The starting design is an 82-residue helical minibinder directed against a type II toxin-antitoxin system RelE/ParE family toxin from Pseudomonadota. Nothing here has been tested in an assay: all structures and all effects on binding are model predictions.

Target sequence: MKIVWTDSAKDDLINIRQYLKQSVSLQYAMKVTREVGDEVTSLIQWRSKGTYVNELEELNLSQYRQLLAGQYRIVFERGDGEIFTIHMVCHTSRNLEALLRRRILSS

Starting binder sequence: MEEEELREFKEEYLELAERFDDMFSDIFRELDDDIITVYNSKFFSLVEIAMNKKKREEYEEAIKEMREDFDEMEEELERKRQ

The predicted pose of the binder on its target:
Amino acid sequence: MKIVWTDSAKDDLINIRQYLKQSVSLQYAMKVTREVGDEVTSLIQWRSKGTYVNELEELNLSQYRQLLAGQYRIVFERGDGEIFTIHMVCHTSRNLEALLRRRILSS
Amino acid sequence: MEEEELREFKEEYLELAERFDDMFSDIFRELDDDIITVYNSKFFSLVEIAMNKKKREEYEEAIKEMREDFDEMEEELERKRQ
Repeated sequence: MKIVWTDSAKDDLINIRQYLKQSVSLQYAMKVTREVGDEVTSLIQWRSKGTYVNELEELNLSQYRQLLAGQYRIVFERGDGEIFTIHMVCHTSRNLEALLRRRILSS
Repeated sequence: MEEEELREFKEEYLELAERFDDMFSDIFRELDDDIITVYNSKFFSLVEIAMNKKKREEYEEAIKEMREDFDEMEEELERKRQ
């Protein structure tokens, strides 16, 4: 089982960390970073974890699933050979459909 | 934990946290994406040592080990950029 982050997903977490450091504190940014990381790592033990992404499931893209870590949503893809790819990390208040169109559907 | 001891811990903790934060994006992108679980866990361990009033030597050794780790990470990043 292998977990891989896209460059865009890495950028997401880096940007979230920087935003939280500036707007709240470094300690809070570290807390959120830990929560996201722990949730992603839980896939190693709990491979069936995550719910479908409704917008993608309607397009028969059921390989995509999502996890929640506090106020953040993690969108990942279950690939062949037990490779799980992290595609996006975003605040739950963001419009998921618009973000998915830009990140996943516009390729 | 006494007020002065807590103050010293917070200063050392914040110094390490700021140093790690300065390197975070470079390490995550270029070296090792495991940093989000490994080093957050190590920072949690420092807090646990301080809160359980373990010997000051254990706390100081953990700090020293993390500083050595960060020195090695900085050296590796420099090698990749040359």

Two binder helices lie against a mostly helical face of the toxin. On helix 1, A17 and E18 rest on the target's M30 and L26, respectively, while D21 forms salt bridges with the target's R17 and K21. The binder's F24, S25, F28 and R29 surround the target's I14, and R29 also pairs with the target's D11. From helix 2, D33 and I36 reach the target's strand residue W5, T37 meets the target's G37, N40 and F44 flank its R34, and F43 covers its M30. In each trial, a script introduces mutations into the best design so far, called the template.

Trial 1, D21L+R29K, is predicted to bind far worse than the starting design, and no reliable pose emerges. Leucine cannot reproduce the salt bridges from D21 to the target's R17 and K21, whereas lysine retains the charge that R29 presents to the target's D11. The lost acid is the likelier cause, although the two effects are not separated.

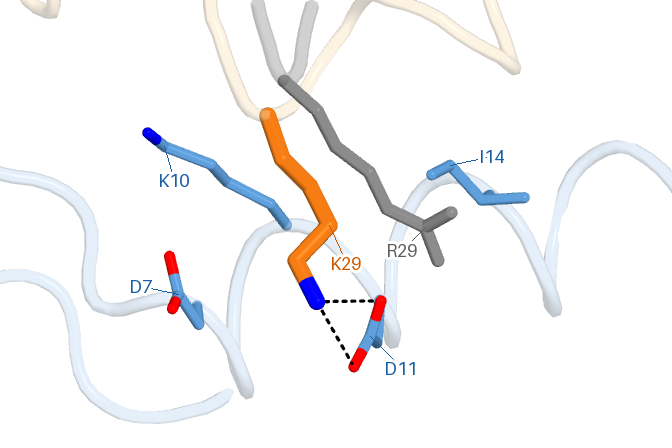
R29K beside the target's D7, K10, D11 and I14, with the old side chain in gray, the new one in orange and target residues in blue. Each close-up shows one of several predicted models, with close polar atoms joined by dashes; a bond that most other predictions lack is treated as absent in the text.

Trial 2, S25D+N40Q, is inferior by the score. D25 stays on the target's I14 and adds a salt bridge to its R17. The longer Q40 keeps the target's R34, reaches T33 and hydrogen-bonds to the backbone of M30. However, the binder's F24 loses the target's I14, and I36 loses the target's L13, so the new polar contacts may not repay the lost hydrophobic packing.

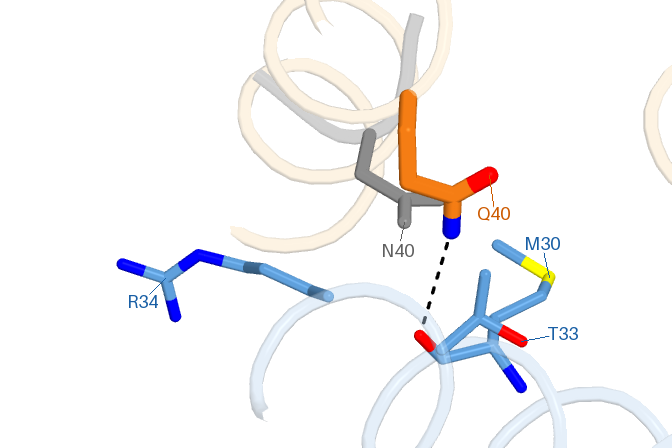
N40Q with the target's M30, T33 and R34.

In trial 3, A17V+F24L+S25T+D33S, predicted binding is greatly reduced. The complex is too uncertain for new contacts to be read. Leucine removes the ring that lies against the target's I14, R17 and T33, and serine shortens the side chain next to its W5. Valine and threonine are also β-branched, which may strain helix 1.

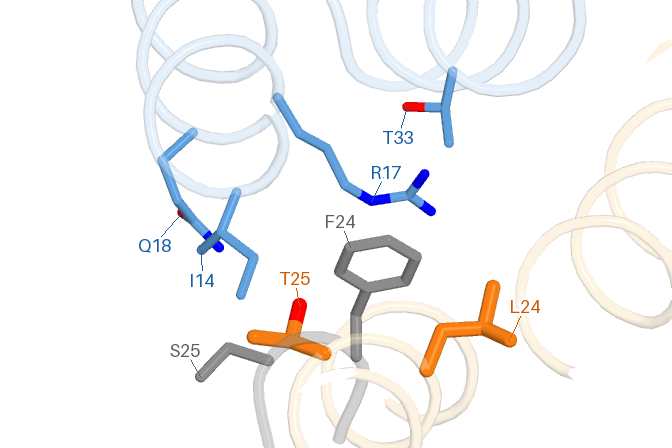
F24L and S25T with the target's I14, R17, Q18 and T33.

Trial 4, E18D+F28Y+N40D+F44K, is computed to be highly unfavorable and yields no dependable placement. F28 sits among the target's W5, K10, L13 and I14, where an added hydroxyl could be costly to bury. Lysine at 44 brings positive charge toward the target's R34, and aspartate at 18 has less reach toward its L26. Any of these could contribute.

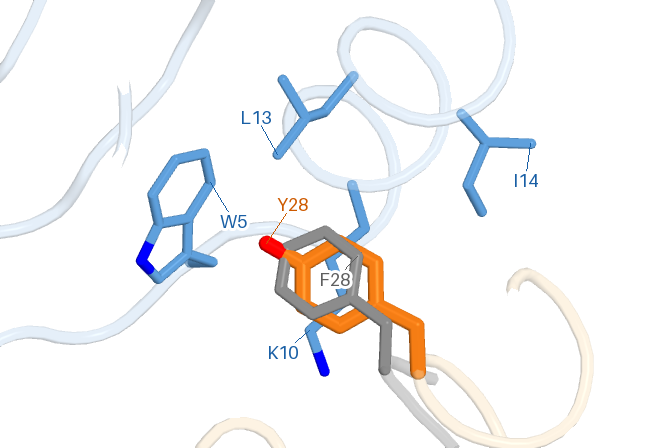
F28Y with the target's W5, K10, L13 and I14.

With Y13F+E18D+D21E+R29Y, trial 5 is far inferior by the score, and the binder's position is unresolved. Y13 only grazes the target's M30, so the charged positions are more plausible explanations. Tyrosine cannot replace the salt bridge to the target's D11, and glutamate at 21 keeps its charge but may misalign it with the target's R17 and K21.

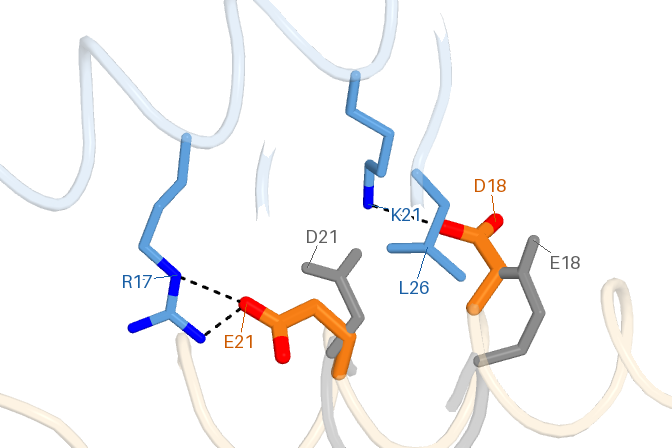
D21E and E18D with the target's R17, K21 and L26.

Trial 6, L14V+A17G+E18G+R29V, is predicted to bind much worse, without a settled pose. The glycines remove side chains that rest on the target's M30 and L26, and consecutive glycines probably destabilize the helix. Valine at 29 also gives up the pairing with the target's D11.

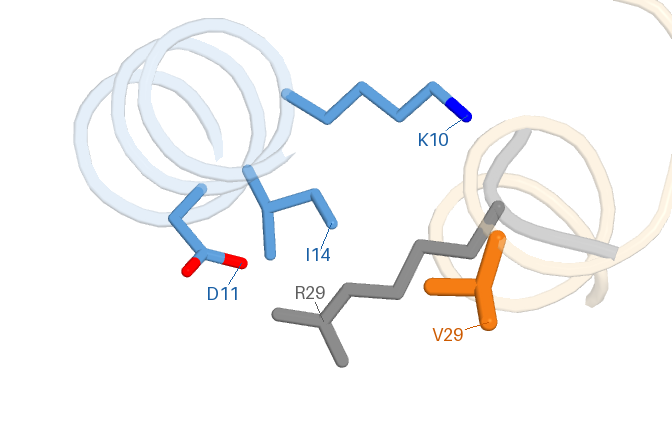
R29V with the target's K10, D11 and I14.

For trial 7, L14D+D22P+F24L+F28L, predicted binding falls sharply. No trustworthy complex is obtained. Both aromatic rings around the target's I14 give way to smaller side chains. D22 has no persistent target contact, but proline cannot donate a backbone hydrogen bond and may kink helix 1, so packing and folding effects are confounded.

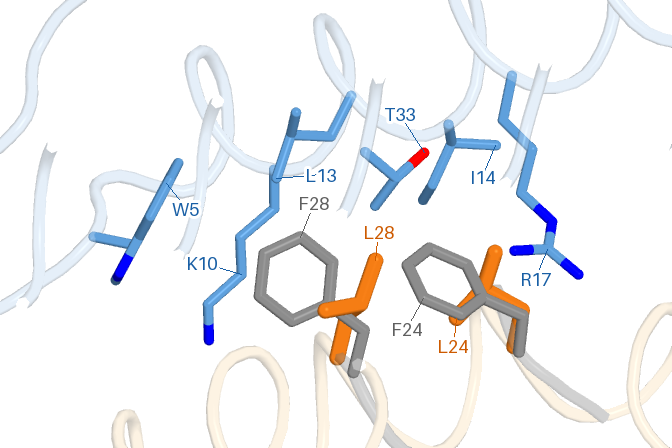
F28L and F24L with the target's W5, K10, L13, I14, R17 and T33.

Trial 8, D21W+F44Q, is computed to be unfavorable. Tryptophan trades the salt bridges of D21 for a backbone hydrogen bond with the target's R17 and broad packing on its R17, L26, A29, M30 and T33. Q44 lies along the target's M30, T33 and R34, hydrogen-bonding to the R34 backbone. The binder shifts: its D22 now pairs with the target's K21, but A17 leaves the target's M30, and F24 leaves the target's I14 and T33. The bulky indole may gain its contacts by displacing better ones.

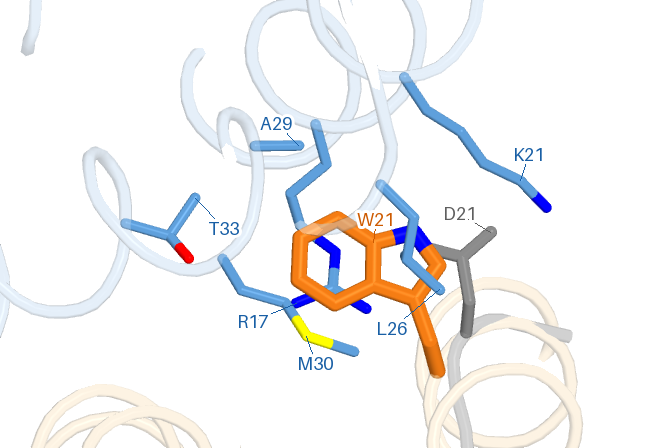
D21W with the target's R17, K21, L26, A29, M30 and T33.

In trial 9, A17G+R29K, predicted binding is reduced. K29 preserves both the salt bridge to the target's D11 and the packing on its I14, whereas G17 merely brushes the target's M30 and L26. The binder's Y13 and F24 pick up the target's M30 and L13, respectively, while I36 loses that L13 contact. Losing the methyl group and helix propensity of alanine is a plausible cost. The starting design remains the template.

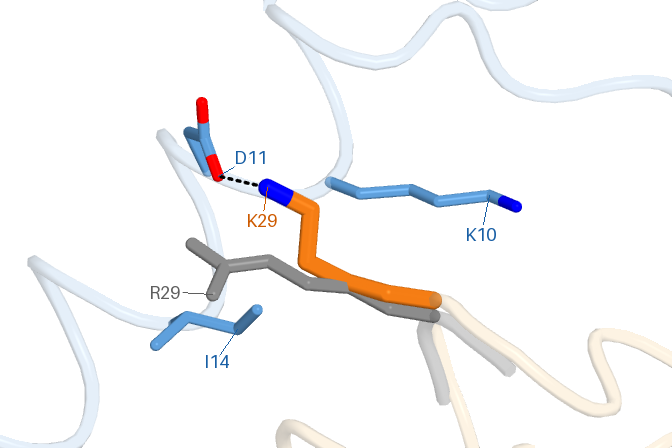
R29K with the target's K10, D11 and I14.

Trial 10, S25D+D33F+F44L+M51Q, is predicted to bind better. F33 keeps the contact with the target's W5 and extends to its G37, where the absence of a side chain leaves room for a ring. D25 and L44 retain their predecessors' contacts with the target's I14 and R34, and position 51 stays clear of the interface. I36 again loses the target's L13. Replacing an acid with an aromatic group beside the target's tryptophan is the most natural explanation, though D33F is not tested alone. All four mutations enter the template.

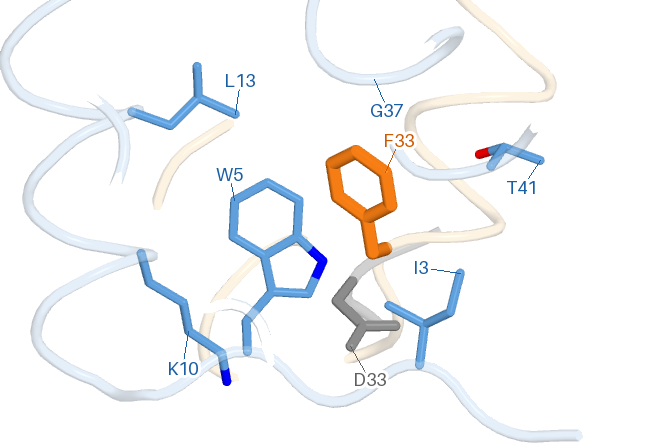
D33F with the target's I3, W5, K10, L13, G37 and T41.

Trial 11, E18A+M23L+F28L+F33M, is far inferior to this new template by the score. L28 still touches the target's K10 and I14 but loses W5, L13 and the backbone hydrogen bond with K10. M33 contacts the target's W5 and L13 but not its G37. Since positions 18 and 23 contribute little direct contact, the result suggests that aliphatic side chains fill this region less well than the rings do.

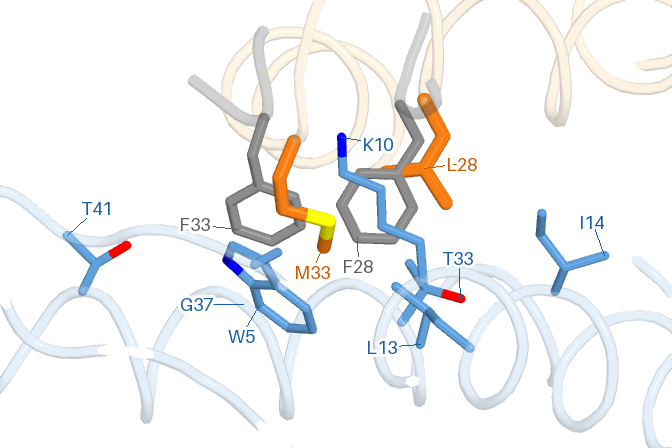
F28L and F33M with the target's W5, K10, L13, I14, T33, G37 and T41.

In trial 12, D25N+N40Q, predicted binding is improved. The contacts do not explain why: N25 still rests on the target's I14, Q40 on its R34, and F24 even loses the target's T33. A neutral amide may suit the neighborhood of I14 better than a carboxylate. N40Q also appears in the unfavorable trial 2, so its value may depend on the surrounding sequence. Both mutations are carried forward.

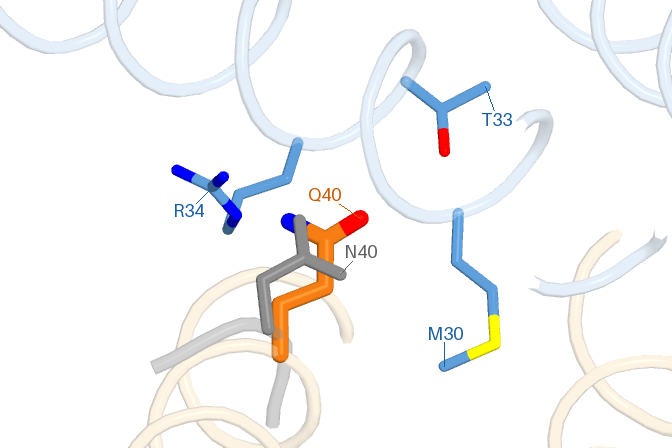
N40Q with the target's M30, T33 and R34.

Trial 13, F24H+V47A, is computed to be strongly unfavorable. H24 keeps the target's R17 but releases its I14, while position 47 has no stable target contact in either form. Q40 gains hydrogen bonds to the target's R17 and T33, yet helix 1 loosens: A17 leaves the target's M30, R29 leaves its I14, and F28 loses the backbone hydrogen bond with its K10. A smaller, more polar ring at 24 appears to support this helix poorly.

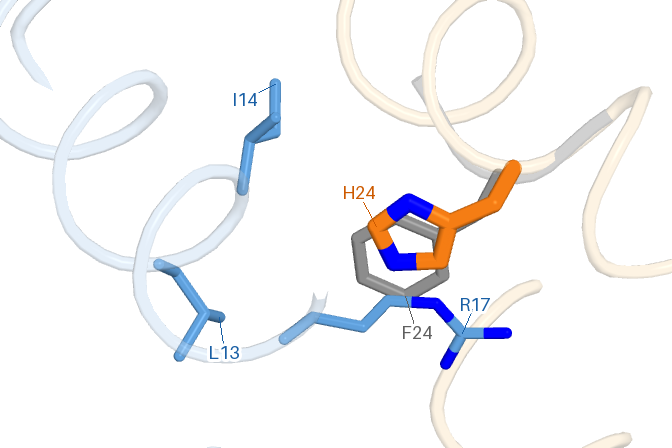
F24H with the target's L13, I14 and R17.

Trial 14, D21S+F28L, is predicted to bind far worse. Serine replaces the salt bridges to the target's R17 and K21 with hydrogen bonds and no longer packs on its K21 or L26. Leucine retains the target's K10, L13 and I14 but, as in trial 11, loses W5 and the backbone hydrogen bond. Touching most of the same residues seems insufficient without the charge at 21 and the reach at 28.

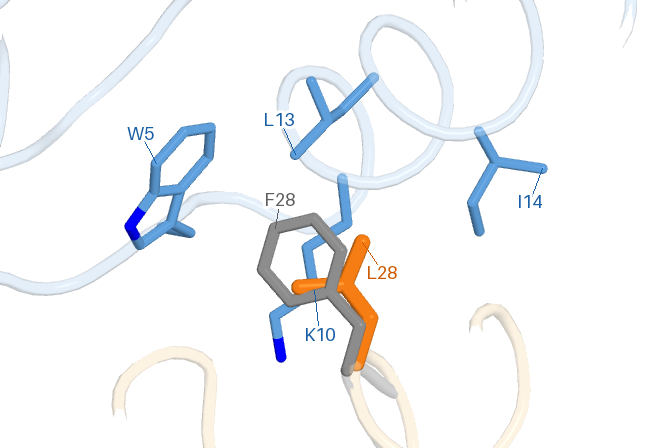
F28L with the target's W5, K10, L13 and I14.

With L14Q+E18K+F24E+F33M, trial 15 shows greatly reduced predicted binding and no credible docking. Glutamate at 24 could in principle pair with the target's R17, but it puts charge where a ring covers the target's I14. Methionine also removes the ring of F33, which in this template spans the target's W5, L13 and G37. Both changes probably erode the hydrophobic interface.

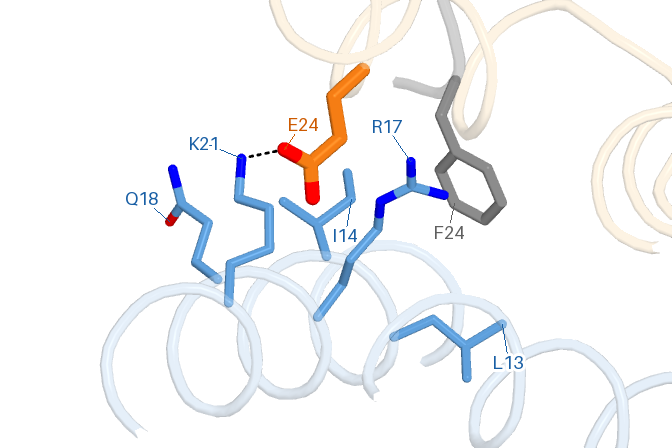
F24E with the target's L13, I14, R17, Q18 and K21.

Trial 16, L14F+F24D+F28H+F33A, is much inferior by the score, leaving the binding mode undefined. The phenylalanines covering the target's W5, L13 and I14 become charged, polar or small. The new ring at 14 is unlikely to compensate, because that position makes no lasting target contact in the template.

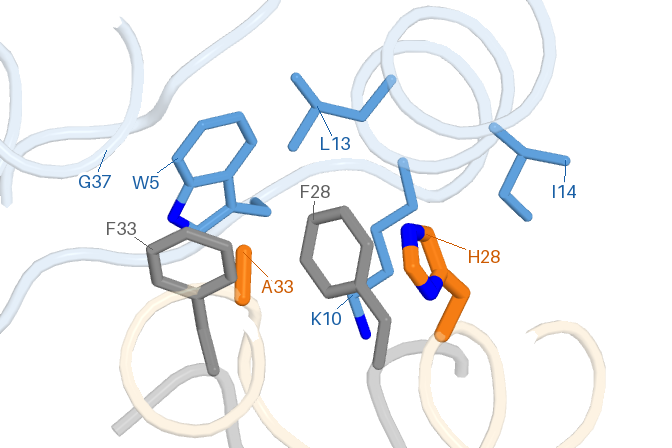
F28H and F33A with the target's W5, K10, L13, I14 and G37.

Trial 17, I36W+T37K, is computed to be very unfavorable, with no well-defined complex. In the template, I36 has no consistent target contact and T37 only skims the target's T41, so lost contacts explain little. The larger side chains may instead crowd the interface, and lysine could be repelled by the target's nearby R34.

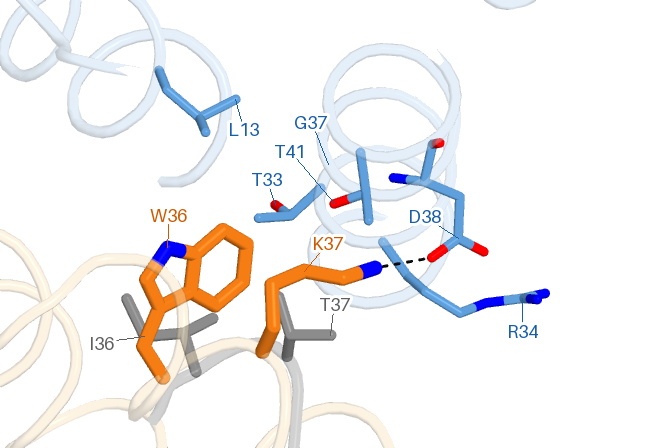
T37K and I36W with the target's L13, T33, R34, G37, D38 and T41.

The best design overall is that of trial 12, which carries S25N+D33F+N40Q+F44L+M51Q relative to the start. It is predicted to bind far better than the starting design, and its interface is modelled with confidence.

Final binder sequence: MEEEELREFKEEYLELAERFDDMFNDIFRELDFDIITVYQSKFLSLVEIAQNKKKREEYEEAIKEMREDFDEMEEELERKRQ

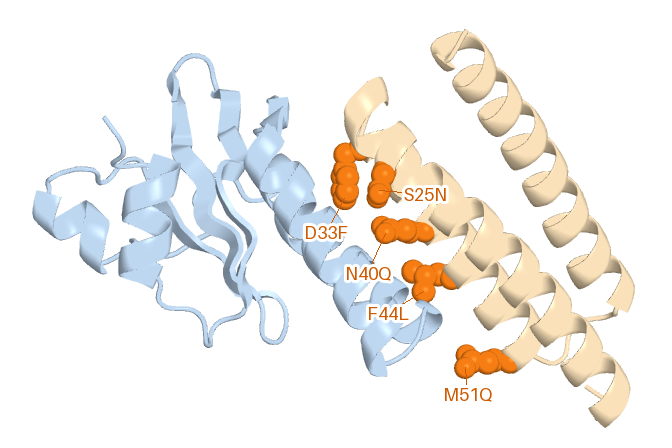
The whole final complex, with the target in pale blue, the binder in pale orange and side chains that differ from the start as orange spheres.

The predictions favor a binder that covers the target's W5, L13 and I14 with phenylalanines at 24, 28 and 33 and borders them with complementary charges: aspartate at 21 for the target's R17 and K21, and arginine at 29 for its D11. Around this center, the favored design places A17 and F43 on the target's M30, a small neutral N25 on its I14, and uncharged Q40 and L44 along its R34. Because mutations are always made in combination, these preferences are inferences, best supported at 21, 24 and 28, where varied replacements all accompany worse predicted binding. The predictions argue against shrinking the phenylalanines or making them polar, removing the flanking charges, putting glycine or proline in helix 1, and adding bulk at 21 or jointly at 36 and 37. They also suggest that new polar contacts are worth little when they cost the packing around the target's I14.